# A three-helix minibinder on myosin light chain cdc4

The surface that this binder covers on myosin regulatory light chain cdc4 draws on both halves of the protein. The N-terminal half contributes many charged and polar side chains, while the C-terminal half offers phenylalanines and leucines alongside further charged residues. The binder is a chain of 87 residues that forms three helices.

Target sequence: MSHDAEAKEAFALFDKRGAGSIPASSLGDVLRALGQNPTQKHVTELAAQAGNKDIDYQTFVNILNRPGGYDPAGTEDEFIRGFAVFDKDGTGYIGQGELKYVLTSLGEKLSDDEVDELLSGVPVTSEGTINYVQFVRQILAQ

Starting binder: SPRRERFFKKMRAFRGIVNSLVSQAIRIYRFHGTDQEKRFIIRELDKLLESAKELLKEAKELGEEKSVQRLRRSMRFILRALFLASQ

Folding the sequences together gives this model.
Amino acid sequence: MSHDAEAKEAFALFDKRGAGSIPASSLGDVLRALGQNPTQKHVTELAAQAGNKDIDYQTFVNILNRPGGYDPAGTEDEFIRGFAVFDKDGTGYIGQGELKYVLTSLGEKLSDDEVDELLSGVPVTSEGTINYVQFVRQILAQ
Amino acid sequence: SPRRERFFKKMRAFRGIVNSLVSQAIRIYRFHGTDQEKRFIIRELDKLLESAKELLKEAKELGEEKSVQRLRRSMRFILRALFLASQ
């Protein structure tokens, strides 16, 4: 798929009225959908430079193609160290027990059925861990 | 089908947003982000979690089992990101 086609596709998803424009409040989401990783401070600045109003497609494309828009979010080591809080045994993997701890800590964000949904398909065996190093590499390969 | 095609467009957009917001939550945790940064990322991850629930329902209605598995995995990472941002 061409870069122009990808940009049109993402923009169209957030153009709920079909007006050829997106709300300024959606700018961050559309940029992130296209693989960019701006901070919210930067998104706020970009929206302000565009007038804090609905953003038409050409204005969006100009923002999308700005210098440095696709700069990487961080290093692999930085992200691996962030996920290490869940890997108490230093294995490189995150298991169902850690997920249950996370779900308990977050309180009422999920119904019982939603909890069952998320626990399904997460193995409980010694092979039941999730390789978070691969996930980090997926994020950075964007 | 047009319905299935639109679903996959939403899945592609969703994946990009997950990758970006999860990476930002990790940076906020690692580098001791401000309370304002934490509140923002928690709000956005909560919104993203709700979008994931809607996509999961749609994936099941369409019989898109690979998408169901991808959505479950993404939701687990969103929740971990929420946990980190709440520290």

All structures and binding effects described here are computed, and none was measured in a laboratory. Each mutant is compared with the baseline, the best design up to that point, and substitutions always refer to the binder.

## The edges of the interface

Q: Could R15→L cost the binder some of its grip on the target?

A: Yes, the predicted grip loosens sharply. Binder R15, on helix 1, has no lasting contact with the target, yet the leucine mutant cannot be placed on the target with confidence. The contacts do not explain the loss.

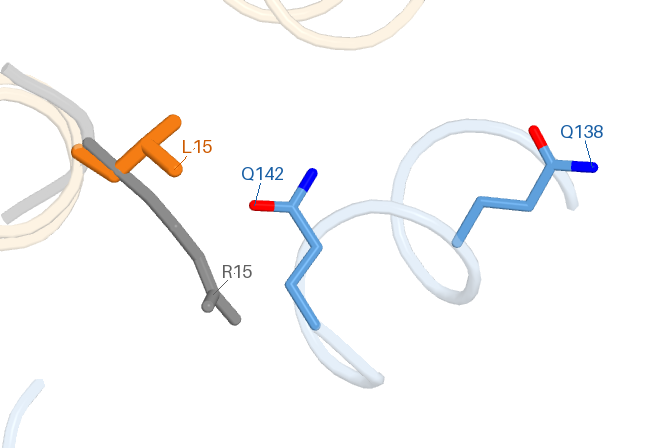
R15→L near target Q138 and Q142, with the old side chain gray, the new one orange and target residues blue, as in all the close-ups. Here and below, any dashes link polar atoms that lie close in one sampled model; the description keeps to bonds found in a majority of the models.

Q: Should R30→K with F40→Y be considered a gain-of-binding mutant?

A: No, it is predicted to lose a great deal of binding. In the baseline, binder R30 hydrogen-bonds to the backbone of target E78 and lies against G82 and the like-charged R81, while binder F40 rests on target Q40. Both substitutions look conservative, but the mutant has no reliable modelled position, and neither can be blamed alone.

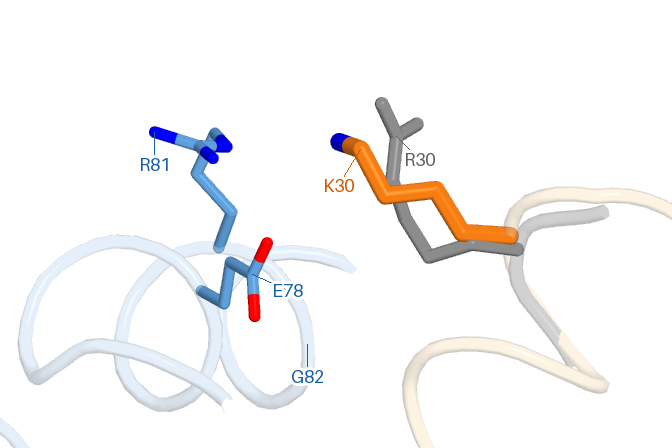
R30→K beside target E78, R81 and G82.

## The target's C-terminal half

Q: Would you keep the R76→I mutant or drop it?

A: Keep it; predicted binding improves greatly, and it becomes the baseline. Binder R76, on helix 3, lies against target L99 and V122 and hydrogen-bonds to the backbone of L118. Isoleucine instead nestles against target L103, L118 and F135. Burying a charge among such oily groups is costly, so a nonpolar side chain probably suits the site better. Helix 1 also trades some contacts, with binder V22 reaching target F79 and binder I26 leaving target F83.

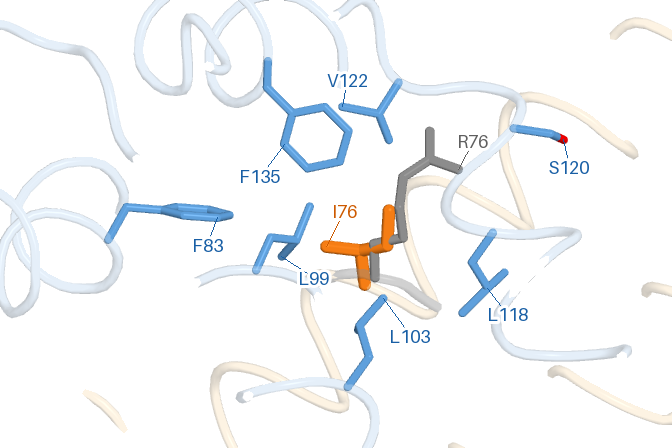
R76→I among target residues including L99, L103, L118, V122 and F135.

Q: Does N19→L favour or disfavour binding to the target?

A: It favours binding in the prediction and joins the baseline. Binder N19 touches target A73 and F79, whereas leucine rests on F79 alone. A hydrocarbon side chain is plausibly a better partner for that ring than a polar amide. Elsewhere, binder R73 gains contact with target Q138.

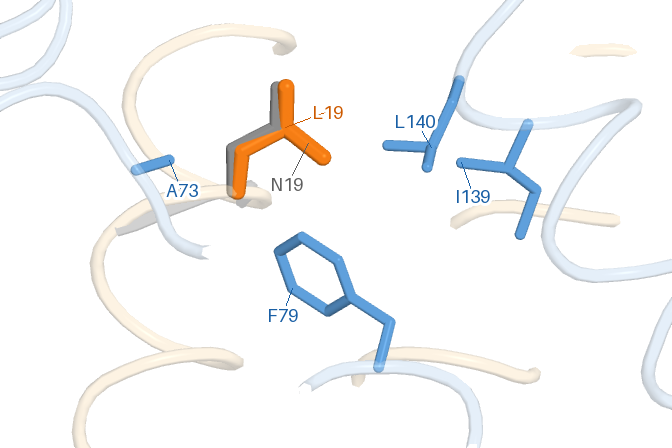
N19→L with target A73, F79, I139 and L140.

## Near the two ends of the target chain

Q: Could K10→E weaken the binder's hold?

A: Yes, the modelled hold becomes much weaker. Lysine and glutamate both merely graze target L13, and farther away binder R80 loses its hydrogen bond to the backbone of target F83. The new negative charge may be unwelcome on this acidic target, but the local contacts do not account for so large an effect.

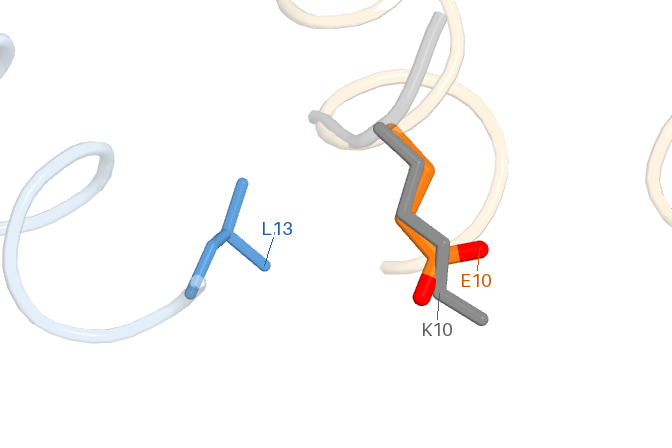
K10→E beside target L13.

Q: Does R70→S count as a gain-of-binding substitution?

A: No, predicted binding is about the same, and the baseline keeps arginine. Binder R70 leans on Q142, the target's last residue, while serine hydrogen-bonds to it through both backbone and side chain. Such bonds at a chain end may add little because water competes for them.

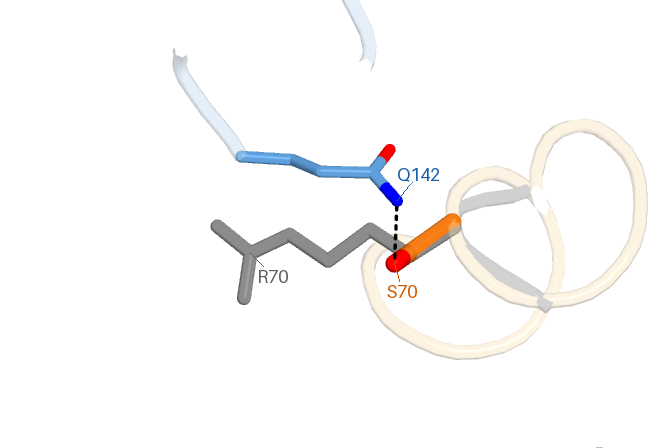
R70→S beside target Q142.

## The target's phenylalanine cluster

Q: Would you keep or drop a mutant combining A13→L and F77→V?

A: Drop it; predicted binding suffers. At binder position 13, alanine only brushes target L13 and A33, while leucine presses on both and on A10. At position 77, valine retains target I139 and adds F135, but gives up the phenylalanine's contacts with target F79 and F83. Valine may be too short to span this cluster, although the pairing leaves the cause uncertain.

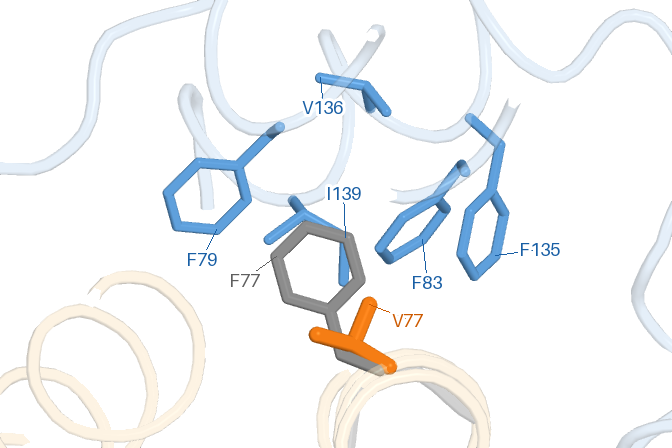
F77→V among target F79, F83, F135, V136 and I139.

Q: Is F77→H favourable or unfavourable for binding?

A: It is predicted to be unfavourable. Histidine still meets target F83 and I139 and adds F135 and V136, but loses F79. Binder R73 also parts from target I139, while other helix 3 residues gain contacts. The likely drawback is a polar ring in nonpolar surroundings, where its nitrogens lack good partners.

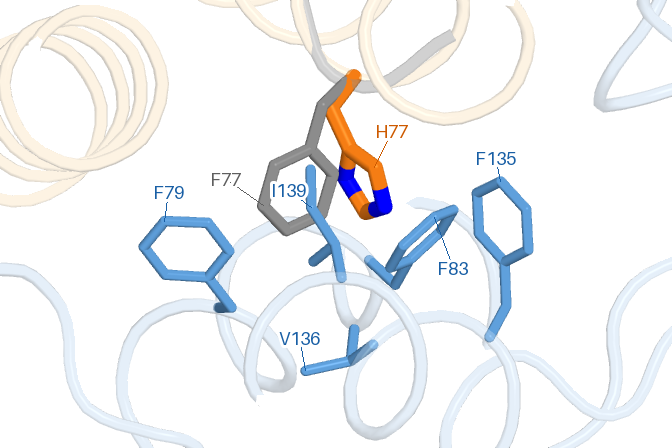
F77→H among target F79, F83, F135, V136 and I139.

## Around target D29 and R32

Q: Could E44→T with L82→M cost the binder some grip?

A: Yes, the computed grip loosens greatly. Binder E44 touches target Q40 and sits near the like-charged D29, while binder L82 lies against target L106 and K109. Removing a repulsion sounds helpful, but the mutant yields no trustworthy bound arrangement. The contacts do not reveal which substitution is responsible, or why.

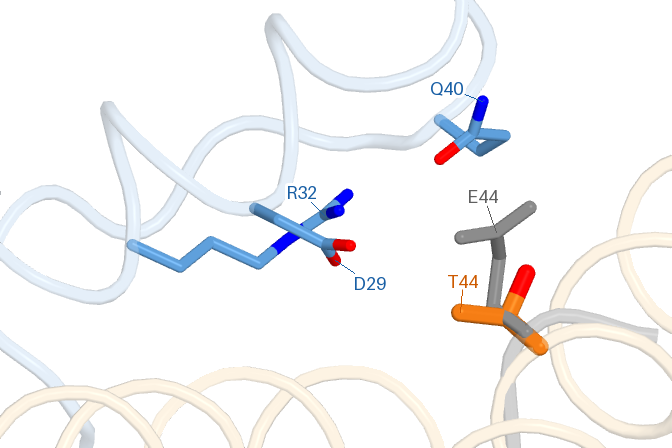
E44→T near target D29, R32 and Q40, with the mutant laid onto the baseline's pose.

Q: Should I17→E be considered a gain-of-binding substitution?

A: No, it brings a large predicted loss. Binder I17, on helix 1, fits against target D29, R32 and A33, whereas glutamate makes no stable contact. Nearby, binder S20 loses its contact with target R32 and its hydrogen bond to N37. Glutamate might seem a natural partner for target R32, but it may be repelled by D29, and it offers less nonpolar surface.

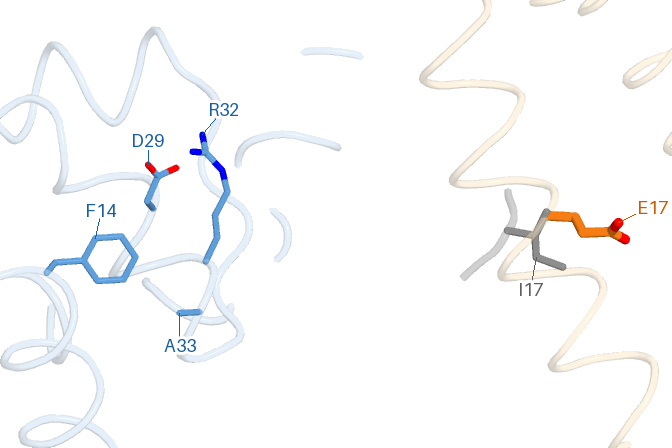
I17→E with target F14, D29, R32 and A33.

Q: Would you keep I17→A or drop it?

A: Drop it; predicted binding suffers badly. Alanine hardly reaches target R32 and loses D29 and A33. Binder S20 and Q24 lose hydrogen bonds to target N37, though S20 finds the backbone of target P38. Since alanine adds no charge, the simplest reading of both position 17 mutants is that isoleucine's nonpolar bulk matters and helps seat its polar neighbours.

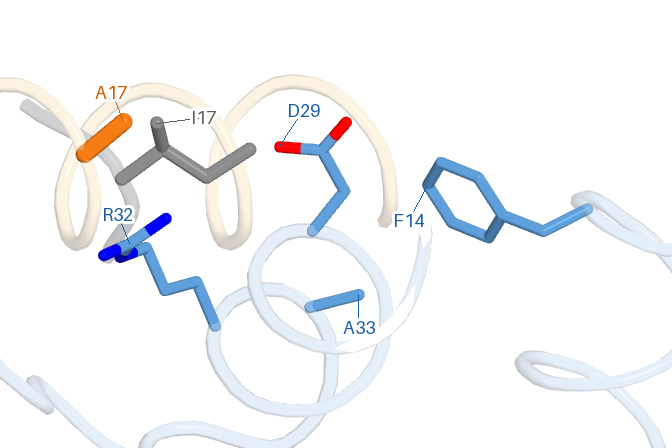
I17→A with target F14, D29, R32 and A33.

## Helices 1 and 3 across the site

Q: Does F77→M favour or disfavour binding?

A: It does neither in the prediction, so phenylalanine stays. Methionine preserves the contacts with target F79, F83 and I139 and adds F135. Read alongside valine and histidine, this suggests that position 77 needs a long nonpolar side chain able to reach target F79, and that a ring is optional.

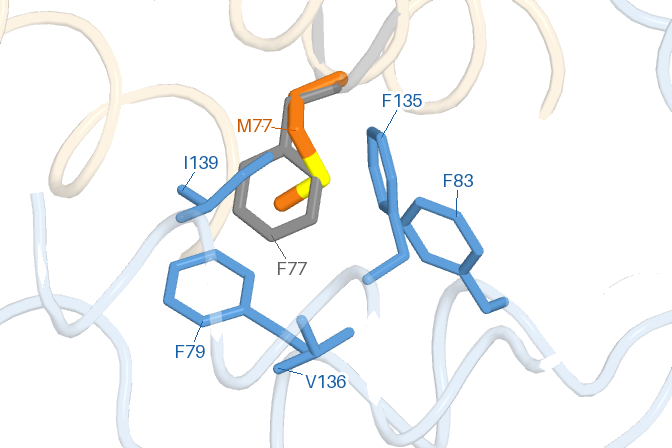
F77→M among target F79, F83, F135, V136 and I139.

Q: Could L21→Y together with R80→V loosen the binder's grip?

A: No, the predicted grip tightens, and both enter the baseline. Binder L21 simply rests on target R32, whereas tyrosine lies against both D29 and R32 and hydrogen-bonds to them. Binder R80 touches target F83, F86 and V102 and bonds to the backbone of G82 and F83, while valine retains only the packing against target F83.

Elsewhere, binder L19 gains target L140 and binder L79 gains target L106, though binder I76 and F83 shed some contacts. Tyrosine may suit its polar patch, and valine may avoid burying a charge, but their contributions cannot be separated.

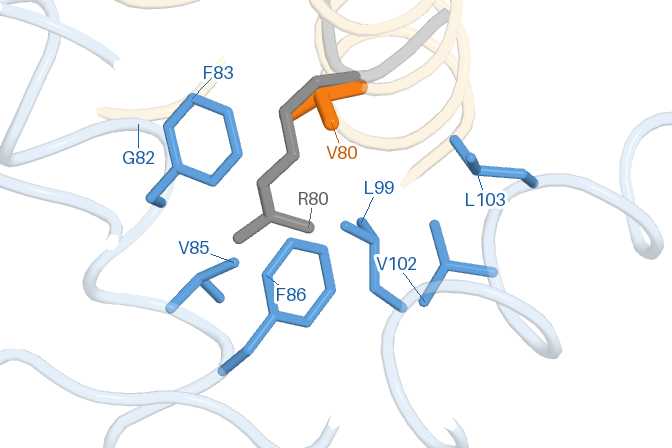
R80→V among target residues including G82, F83, F86 and V102.

Q: Is K10→L with V80→L a gain-of-binding mutant?

A: No, the predicted effect is neutral, and the baseline stands. Leucine at binder position 10 makes fuller contact with target L13 than lysine does, and leucine at position 80 reaches target F86 as well as F83. Extra contact evidently does not guarantee a better design.

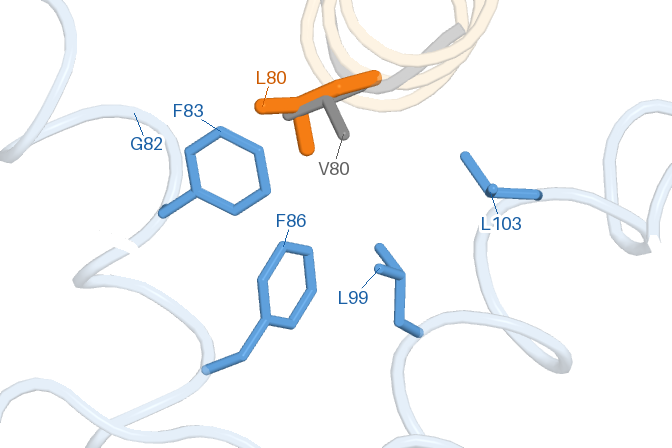
V80→L with target G82, F83, F86, L99 and L103.

## The binder's charged rim

Q: Would you keep or drop K10→Q combined with R70→Q?

A: Either would do; predicted binding hardly shifts, and the pair is not carried forward. Glutamine at position 10 skims target L13 as lysine does. At position 70 it still touches target Q142, without the backbone hydrogen bond. With both leucine and glutamine tolerated at position 10 in paired mutants, the trouble with glutamate more likely lies in adding a negative charge than in losing a positive one.

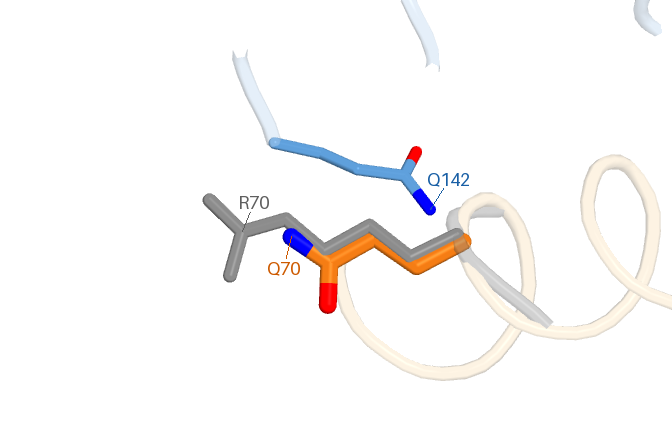
R70→Q beside target Q142.

Q: Does R73→E work for or against binding?

A: Neither, as modelled, so arginine remains. Glutamate preserves the packing against target F135 and I139 and the hydrogen bond to Q142, while losing Q138. Reversing the charge may matter little because either side chain supplies a hydrocarbon stem and a polar tip.

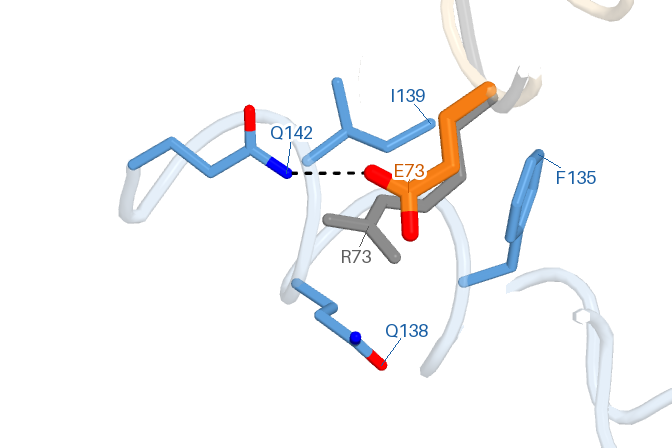
R73→E with target F135, Q138, I139 and Q142.

Q: Could K9→R cost the binder any of its hold?

A: No, the predicted hold stays about as before, and the baseline is unchanged. Both side chains lie against target E9 and L13, as one might expect of two long, positively charged residues. Binder F77 loses contact with target F135 at no evident cost.

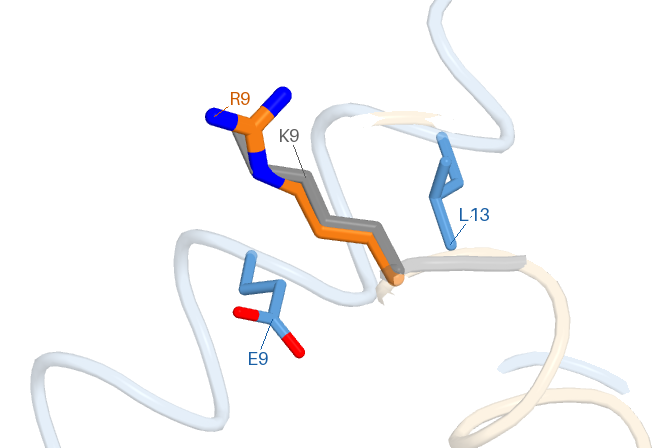
K9→R beside target E9 and L13.

Q: Should R70→N be classed as gain-of-binding?

A: No, it is computed to be neutral and is not adopted. Asparagine touches target Q142 but lacks the baseline's backbone hydrogen bond, while binder I76 regains target L103. Together with the serine and glutamine mutants, this suggests that position 70 accepts a range of polar side chains.

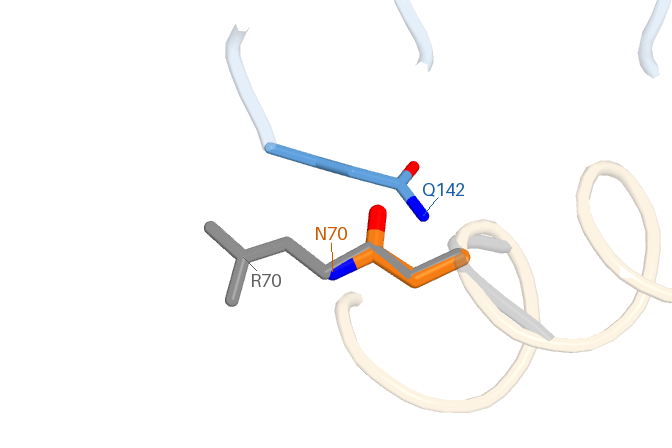
R70→N beside target Q142.

Q: Would you keep the D46→Y mutant or drop it?

A: Either way, predicted binding is much the same, so aspartate stays. Binder D46, on helix 2, forms a salt bridge with target K109, whereas tyrosine only brushes target L106. Binder L82 also loses target K109, while binder V80 gains target F86. The salt bridge appears dispensable, as ion pairs at a protein's surface often are.

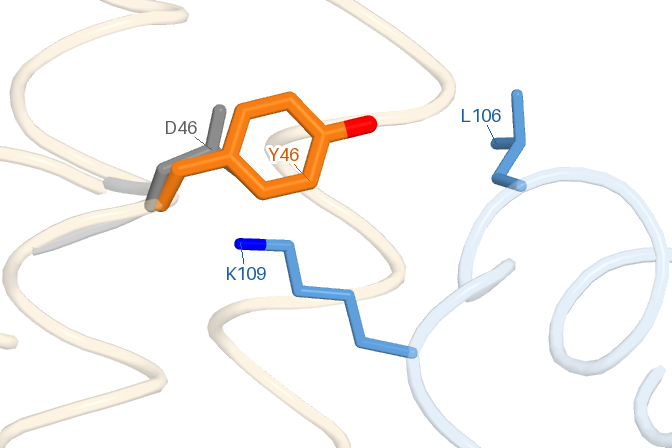
D46→Y near target L106 and K109.

## The whole interface

The best design of the series carries N19→L, L21→Y, R76→I and R80→V. It is predicted to bind far better than the starting binder, and its interface is modelled with confidence.

Final binder: SPRRERFFKKMRAFRGIVLSYVSQAIRIYRFHGTDQEKRFIIRELDKLLESAKELLKEAKELGEEKSVQRLRRSMIFILVALFLASQ

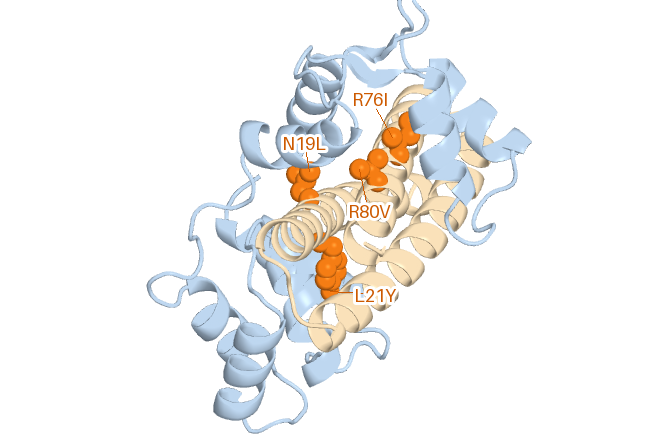
The final complex, with the target pale blue, the binder pale orange and the side chains that differ from the start shown as orange spheres.

Against the target's C-terminal half, the predictions favour nonpolar side chains. The clearest case is isoleucine at binder position 76, facing target L118 and F135. They also favour leucine at position 19 against target F79, and phenylalanine or methionine at position 77 in the aromatic cluster. Valine or leucine appears acceptable at position 80, although each is tested only alongside another substitution.

Against the N-terminal half, they favour isoleucine at binder position 17, with binder S20 and Q24 hydrogen-bonding to target N37. Tyrosine at position 21, bonded to target D29 and R32, is favoured in combination with valine at 80. Binder positions 9, 46, 70 and 73 tolerate the replacements tried.

The predictions argue against a charged arginine at binder position 76, a small or acidic residue at 17, histidine at 77, glutamate at 10 and leucine at 15. They also disfavour the pairs R30→K with F40→Y, A13→L with F77→V, and E44→T with L82→M. Overall, they favour a binder that fills the target's nonpolar sites with uncharged side chains of sufficient reach while preserving the packing and hydrogen bonds around target R32 and N37.